Designing a Minibinder for an ABC Transporter Uup C-terminal Domain-Containing Protein

The target, from a Chloroflexota bacterium, may be one domain of this protein: MGEDDGDKLLPGEASSAHSGDADDARRWFETYDELCRLKQQILTDLESQKVRVPPEGDAEVKDDEAMLRDEYERLLERRNFWHAEFESRQGR

The starting binder has 87 residues: MSKRKKRILAIFFIELILAGVSPRILFLVLEKMGVNPKDLEEFISDIDEIFKEMKEEEENPEVKEELEEIEKKIKEILKKYYEIFNS

Predicted starting complex, target first:
């Protein structure tokens, strides 16, 4: 029932939201930025069908692609959120 | 692999598992990050400490329990990847 719910915060993220520490916000921005870059590369590789997987997991690649696109947009929103928090916590 | 990179990799696996993607995406992550077998061995050997730190940071007991289940799943998947990579 809630698999596509918007409540997929990473461990420790909620605590950092309450800390007010600019370094916490910067670290979360950098984490999400790296996640976005990696997911974008994976989506590109899936489109080109360059993926090699173990035999047990060779099904449903296209379903995974759609799921990754949805998550990529969510990660971008989280990255932008933490970027704004970093600027706010610095007083700019 | 640095501790920061190991933590980011662990966080990425958590995000993928919570999103419900298949294990094949986890193998893609390893390939894209350029993880070699030695780095993978380090990650597997350090994963308990990485997850211990994440659980200590988490206040919600349901999330702590979920992290334990995710850790078991990640270890199982990485073990299969390692066996295939080295066979």
């Amino acid at each position: 029932m809630g698999e596509d719910d918007g409540d997929k915060l990473l461990p420790g993220e909620a605590s950092s939201a309450h800390s007010g520490d600019a370094d916490d916000a910067r670290r979360w921005f950098e984490t999400y930025d790296e996640l976005c870059r990696l997911k974008q590369q994976i989506l590109t590789d899936l489109e080109s069908q360059k993926v090699r997987v173990p035999p047990e997991g060779d099904a449903e690649v296209k379903d995974d692609e759609a799921m990754l696109r949805d998550e990529y947009e969510r990660l971008l929103e989280r990255r932008n959120f933490w970027h704004a928090e970093f600027e706010s916590r610095q007083g700019r | 692999m640095s501790k920061r990179k190991k933590r980011i990799l662990a966080i990425f696996f958590i995000e993928l598992i919570l999103a419900g993607v298949s294990p094949r995406i986890l193998f893609l992550v390893l390939e894209k990050m350029g993880v070699n077998p030695k780095d993978l061995e380090e990650f597997i050997s350090d994963i308990d400490e990485i997850f211990k730190e994440m659980k200590e940071e988490e206040e919600n007991p349901e999330v702590k329990e979920e992290l334990e289940e995710i850790e078991k799943k990640i270890k199982e998947i990485l073990k299969k990847y390692y066996e295939i990579f080295n066979s």

The site is mostly helical, mixing hydrophobic and charged side chains, and includes a loop from target Lys8 to Gly12. All structures and outcomes here are computed predictions, and none is an experimental measurement.

Each step alters the parent sequence, the best design so far, and only a higher-ranking variant replaces it. Residues belong to the binder unless identified as the target's.

Step 1. The starting binder has no reliable placement on the target. What follows from Ile11→Lys in helix 1 and Glu58→Val in a loop?

Prediction: The variant ranks lower. It also lacks a settled position, so contacts cannot explain why.

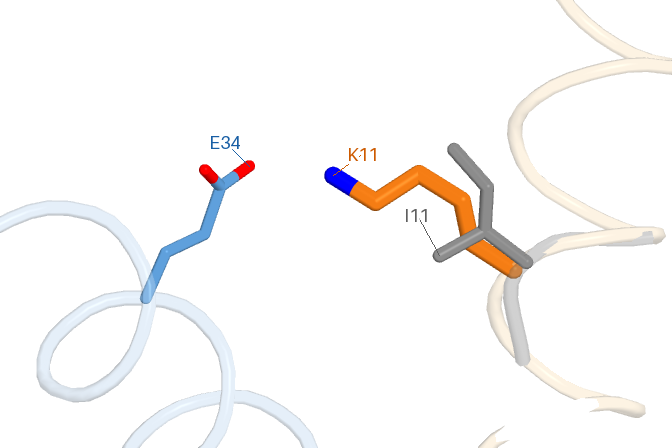
Ile11→Lys near target Glu34, with the old binder laid onto the new pose, the old side chain gray, the new orange and target residues blue. In every panel, a dashed line is a polar contact in that particular model; some don't hold up in repeat predictions, and the text doesn't count them.

Step 2. What about Leu16→Thr in helix 1 with Lys80→Arg in helix 4?

Prediction: The rank is essentially unchanged, and the placement stays uncertain.

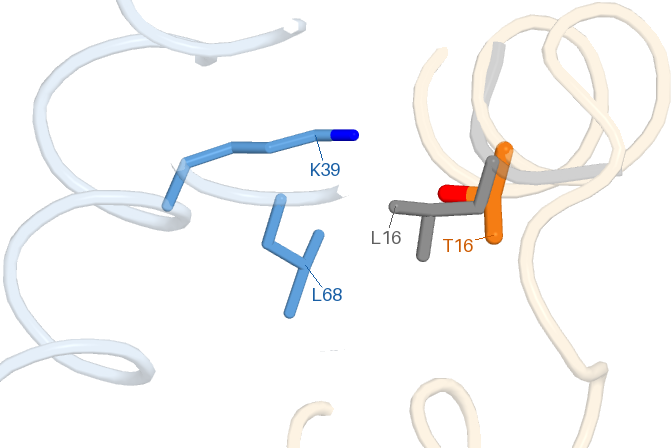
Leu16→Thr with target Lys39 and Leu68.

Step 3. Suppose helix 2 becomes more hydrophobic through Arg24→Phe, Phe27→Ile and Lys32→Ile?

Prediction: It ranks about level, still without a dependable interface.

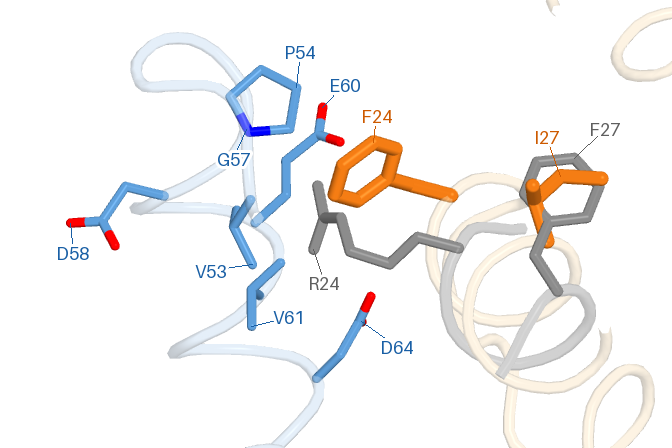
Arg24→Phe and Phe27→Ile with target Val53, Val61 and Asp64.

Step 4. How do Phe12→Leu and Leu18→Arg, both in helix 1, fare?

Prediction: The pair ranks higher and enters the parent sequence. A definite interface appears, with Leu12 against target Leu35, Leu38 and Lys39, and Arg18 against target Lys8. Leucine may fit that patch better than a bulky ring, though either substitution could be responsible.

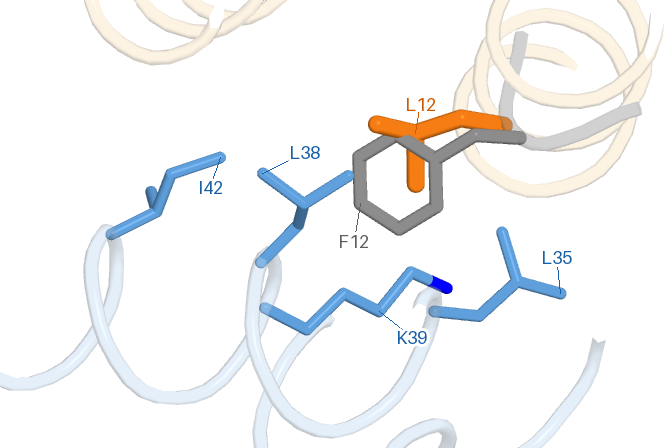
Phe12→Leu with target Leu35, Leu38, Lys39 and Ile42.

Step 5. In helix 2, Ile25 rests on target Asp64, and Lys32 forms a salt bridge with target Asp45. What do Ile25→Asn and Lys32→Ala do?

Prediction: The design ranks far lower and loses its defined placement. Removing a hydrophobic side chain and a charge pair together may unseat the helix.

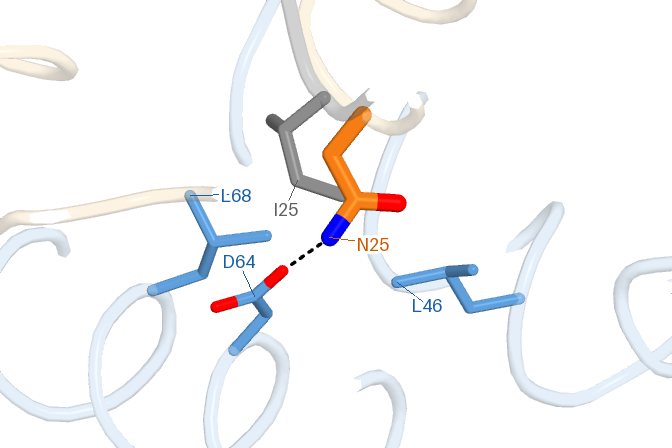
Ile25→Asn with target Leu46, Asp64 and Leu68.

Step 6. Ile11 contacts target Leu10 and Leu35, Leu16 grazes target Lys39 and Leu68, and Val29 in helix 2 just reaches target Ile42. What comes of Ile11→Leu, Leu16→Gln and Val29→Thr?

Prediction: This ranks far higher and becomes the parent sequence. Leu11 keeps the same partners, Gln16 remains peripheral, Thr29 settles against target Ile42, and Glu15 gains target Leu75. Both helices may sit more snugly, but no single substitution can take the credit.

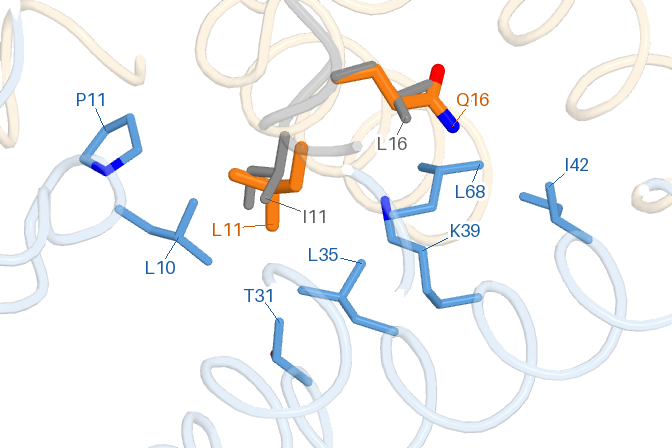
Ile11→Leu and Leu16→Gln with target Leu10, Leu35, Lys39 and Leu68.

Step 7. Ile8 in helix 1 lies against target Thr31 and Glu34, while Arg24 forms a salt bridge with target Asp64. Where do Ile8→Arg and Arg24→Val rank?

Prediction: Far lower. Arg8 pairs with target Glu34, but Val24 makes no lasting contact, and Leu11 leaves target Leu35. The new salt bridge apparently cannot repay the losses.

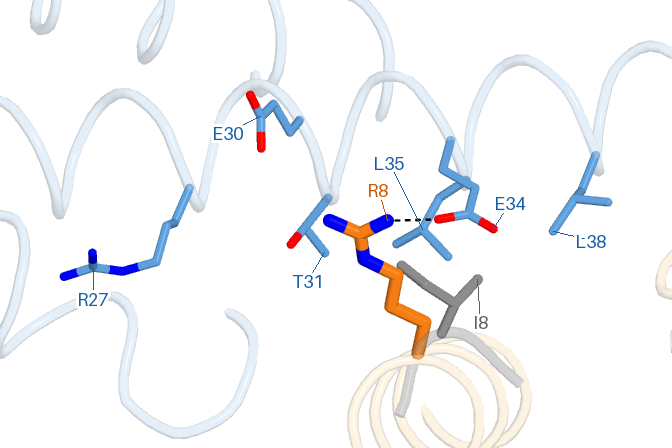
Ile8→Arg with target Thr31 and Glu34.

Step 8. Lys32 touches target Gln41 and pairs with target Asp45, and Glu66 in helix 4 pairs with target Lys8. What happens with Lys32→Asp and Glu66→Tyr?

Prediction: The rank holds roughly steady. Both salt bridges vanish, and Asp32 faces a like charge. These bridges seem dispensable, although a new one between Glu15 and target Lys39 may compensate.

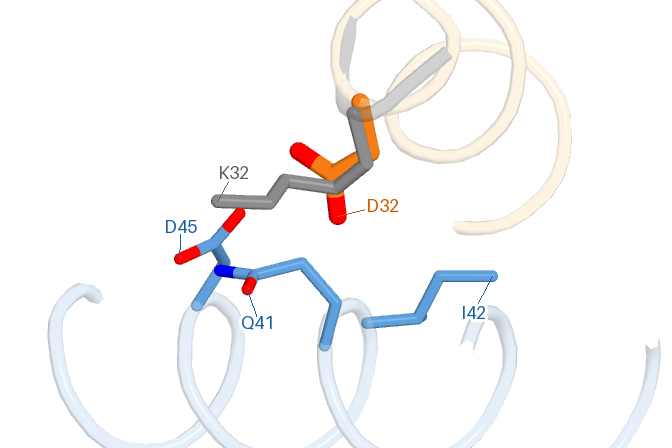
Lys32→Asp with target Gln41, Ile42 and Asp45.

Step 9. Leu11 sits on target Leu10 and Leu35, and Arg24 pairs with target Asp64. What of Leu11→Val and Arg24→Glu?

Prediction: The variant ranks far lower. Val11 keeps both partners, whereas Glu24 holds none. Placing an acid near target Asp64 is a likely cause, though the smaller valine may contribute.

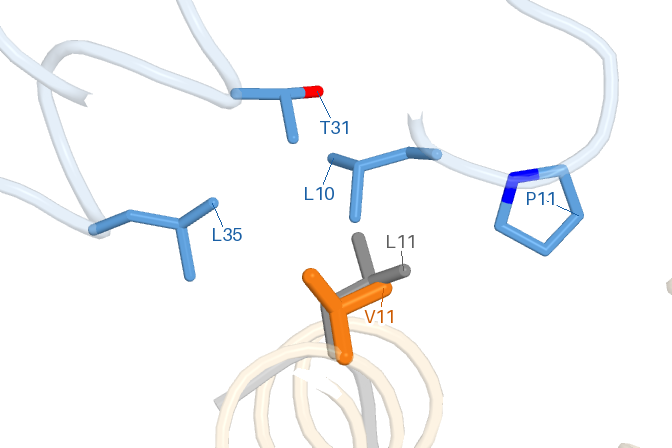
Leu11→Val with target Leu10 and Leu35.

Step 10. Leu28 in helix 2 meets target Asp45 and Leu46, loop residue Glu59 brushes target Ser15, and Leu67 in helix 4 covers target Pro11. How do Leu28→His, Glu59→Gly and Leu67→Arg compare?

Prediction: They rank about even with the parent sequence. Positions 59 and 67 disengage, while His28 hydrogen-bonds to target Asp45 and touches target Val51. Gains and losses plausibly cancel.

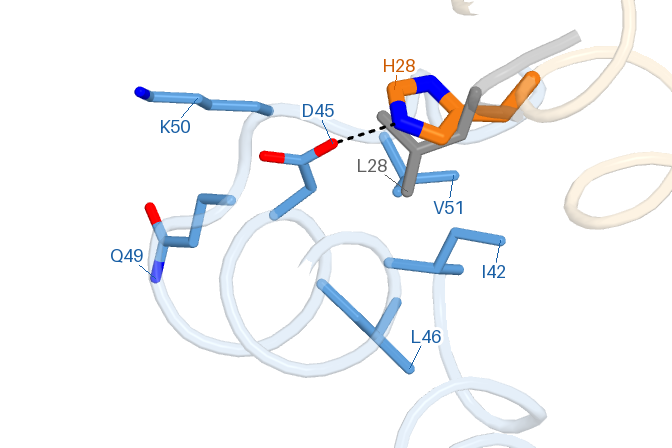
Leu28→His with target Asp45, Leu46 and Val51.

Step 11. Leu11 contacts target Leu10 and Leu35, and loop residue Val21 contacts target Met67 and Leu68. What do the larger side chains of Leu11→Phe and Val21→Arg bring?

Prediction: The design ranks lower. Phe11 additionally reaches target Pro11, Trp28 and Thr31, and Arg21 pairs with target Glu71. However, Arg18 leaves target Lys8, and Ser22 loses its backbone hydrogen bond to target Asp64, suggesting that the bulk displaces neighbours.

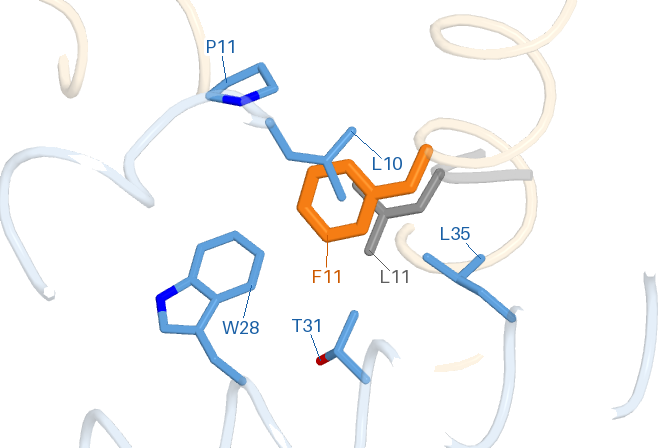
Leu11→Phe with target Leu10, Trp28 and Leu35.

Step 12. Ile14 in helix 1 touches target Pro11, and Ile25 nestles among target Leu46, Asp64 and Leu68. What is the effect of Ile14→Met and Ile25→His?

Prediction: Together they rank lower. Met14 adds target Leu10 and His25 hydrogen-bonds to target Asp64, while Glu66 loses its salt bridge. A polar ring may be poorly suited to lying between leucines.

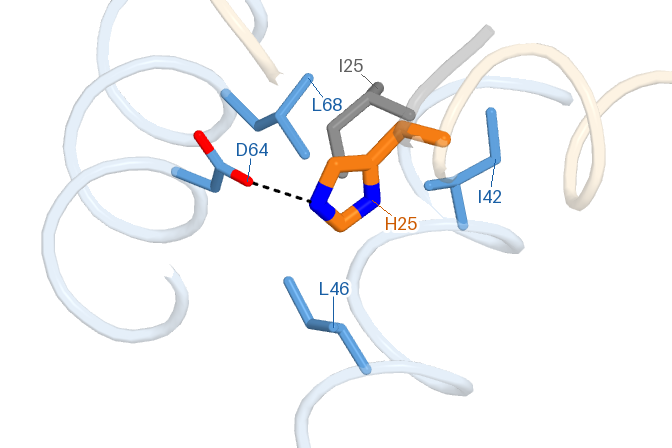
Ile25→His with target Leu46, Asp64 and Leu68.

Step 13. Glu15 in helix 1 touches target Leu10 and Leu75 and pairs with target Arg74, but lies near the like-charged target Glu71. Ile14 meets target Pro11, and Lys32 meets target Gln41 and Asp45. What follows from Ile14→Gln, Glu15→Gln and Lys32→Arg?

Prediction: This combination ranks lower. Arg32 preserves lysine's contacts, Gln15 retains only target Leu75, and Gln14 merely skims the target loop. Reduced hydrophobic cover of that loop may be the cost.

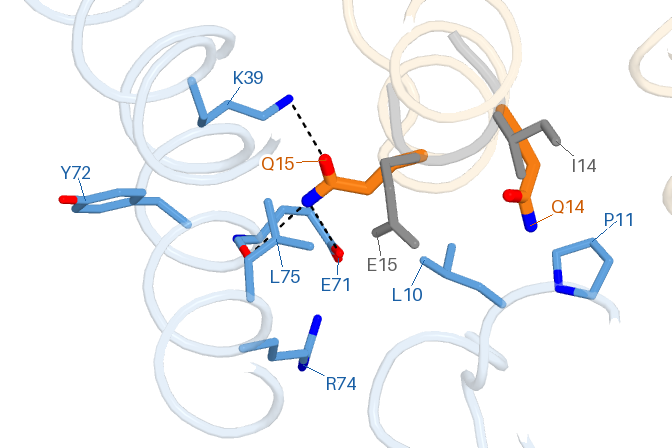
Glu15→Gln and Ile14→Gln with target Pro11, Glu71 and Leu75.

Step 14. Loop residue Ser22 hydrogen-bonds to target Asp64, Arg24 pairs with that same acid, and Glu58 bonds to the backbone of target Gly12. How do Ser22→Tyr, Arg24→Lys and Glu58→Asn fare?

Prediction: They rank far lower. All those polar links disappear, with Tyr22 simply leaning on target Asp64 and Lys24 on target Val53 and Val61. Engaging the aspartate probably takes suitable geometry as well as charge.

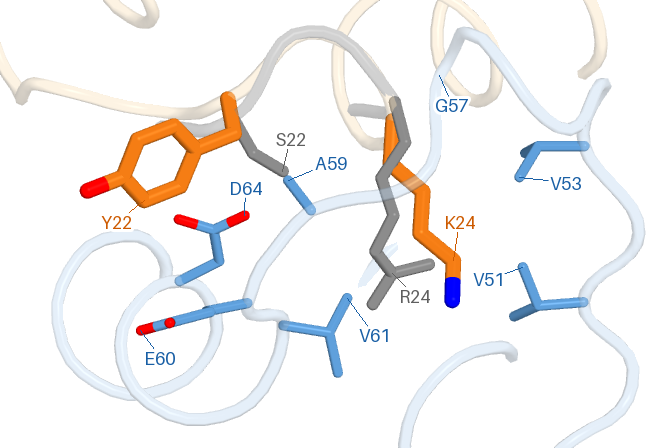
Arg24→Lys and Ser22→Tyr with target Val53, Val61 and Asp64.

Step 15. Glu15 lies by target Glu71 and Arg74, Leu28 on target Asp45 and Leu46, and Leu67 on target Pro11. What about Glu15→Gln, Leu28→Ala and Leu67→Asp?

Prediction: The result ranks lower. Gln15 hydrogen-bonds to target Lys39 and Glu71, but Ala28 and Asp67 make no stable contact. Losing both leucines may outweigh the new bonds.

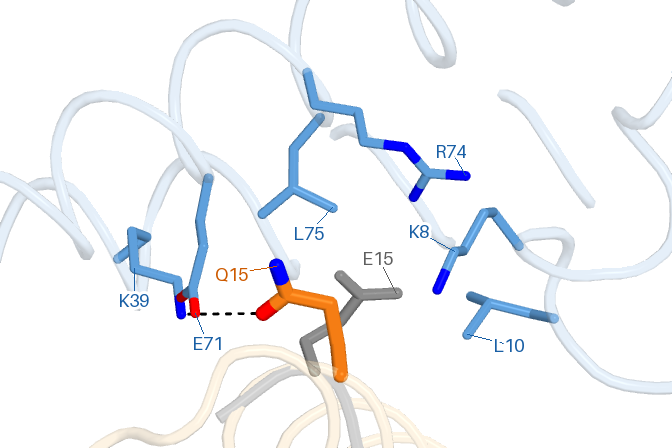
Glu15→Gln with target Lys39, Glu71 and Leu75.

Step 16. Arg7 in helix 1 grazes target Pro11, and Glu15 still lies by target Glu71 and Arg74. What do Arg7→Tyr and Glu15→Gln yield?

Prediction: The variant ranks higher and becomes the parent sequence. Tyr7 brushes target Trp28, Gln15 hydrogen-bonds to target Lys39 and the backbone of target Glu71, and Arg4 gains a hydrogen bond to target Thr31. The neutral amide may relieve repulsion, but it also appears in two lower-ranking variants, so its companion substitutions seem to matter.

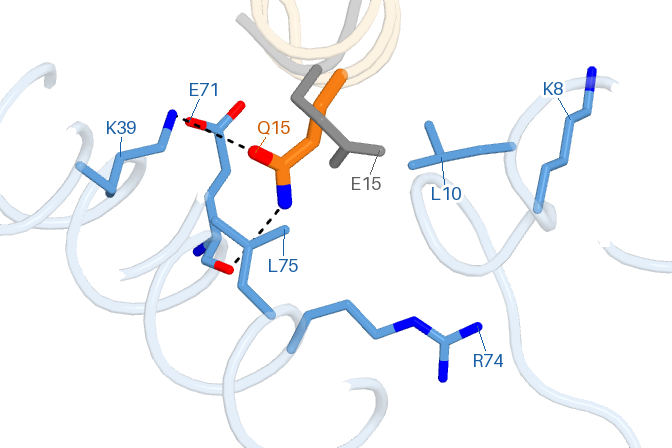
Glu15→Gln with target Lys39, Glu71 and Leu75.

Step 17. Arg4 in helix 1 engages target Thr31 and Glu34, Leu11 meets target Leu10 and Leu35, and Glu66 pairs with target Lys8. What happens with Arg4→Ile, Leu11→Ala and Glu66→Lys?

Prediction: The design ranks far lower and can no longer be placed reliably. Since step 8 tolerates losing Glu66, the helix 1 losses are the likelier cause, although charge reversal could add repulsion.

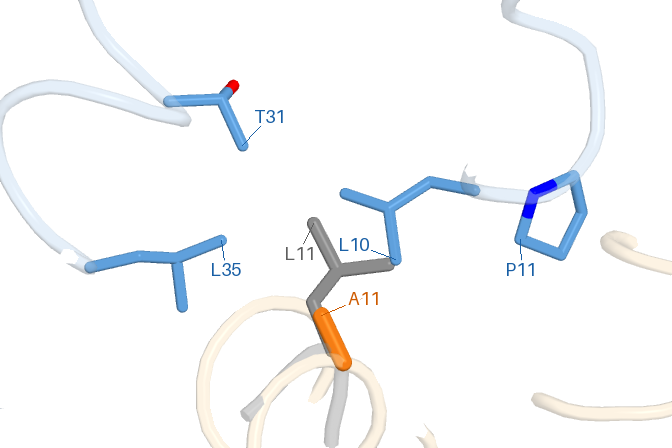
Leu11→Ala with target Leu10 and Leu35.

Step 18. Ile25 contacts target Leu46, Asp64 and Leu68, while Ile74 in helix 4 has no regular target partner. Where do Ile25→Met and Ile74→Val land?

Prediction: They rank lower. Neither position changes partners, though Gln15 loses its bond to the backbone of target Glu71. The contacts offer little explanation, and methionine's flexibility is only one possibility.

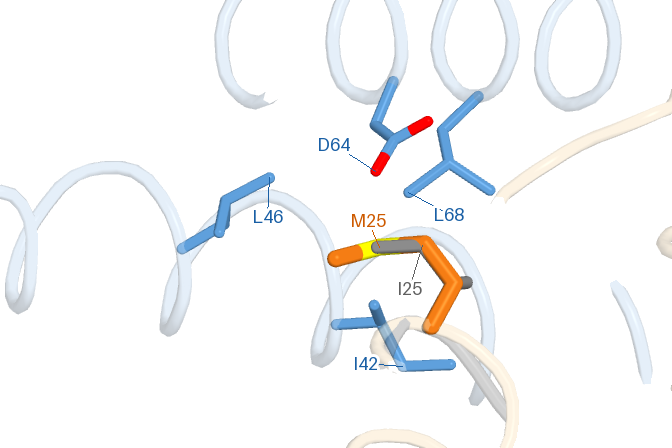
Ile25→Met with target Leu46, Asp64 and Leu68.

The best design comes from step 16 and ranks far higher than the start, with a confidently predicted interface. It carries Arg7→Tyr, Ile11→Leu, Phe12→Leu, Glu15→Gln, Leu16→Gln, Leu18→Arg and Val29→Thr.

Its sequence is: MSKRKKYILALLFIQQIRAGVSPRILFLTLEKMGVNPKDLEEFISDIDEIFKEMKEEEENPEVKEELEEIEKKIKEILKKYYEIFNS

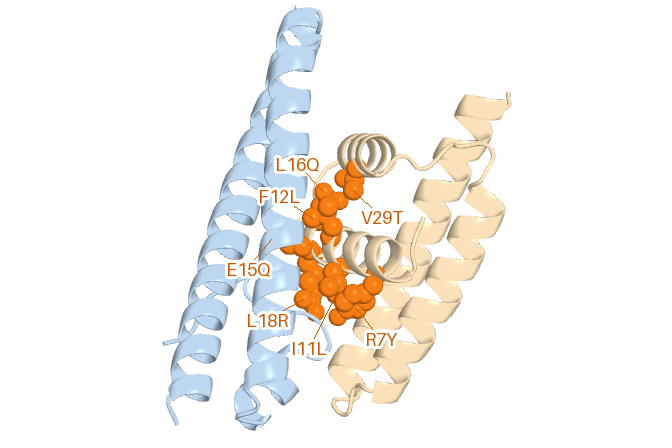
The final complex, with the target pale blue, the binder pale orange and side chains that differ from the start as orange spheres.

What does this target want from a binder? Because the substitutions come in groups, individual preferences are inferences. Along helix 1, the predictions favor medium aliphatic side chains: Ile8 against target Thr31 and Glu34, Leu11 and Leu12 across target Leu10, Leu35 and Leu38, and Ile14 on target Pro11. Around these they favor polar partners, with Arg4 at target Glu34, neutral Gln15 between target Lys39 and Glu71, and Arg18 along the target loop.

In and just before helix 2, they favor Ser22 and Arg24 gripping target Asp64, Ile25 between target Leu46 and Leu68, and compact Thr29 on target Ile42. The salt bridges at positions 32 and 66 look more negotiable. The predictions argue against breaking the polar links to target Asp64, shrinking or enlarging Leu11, and replacing Ile14 or Ile25 with polar or more flexible side chains, even when doing so adds contacts.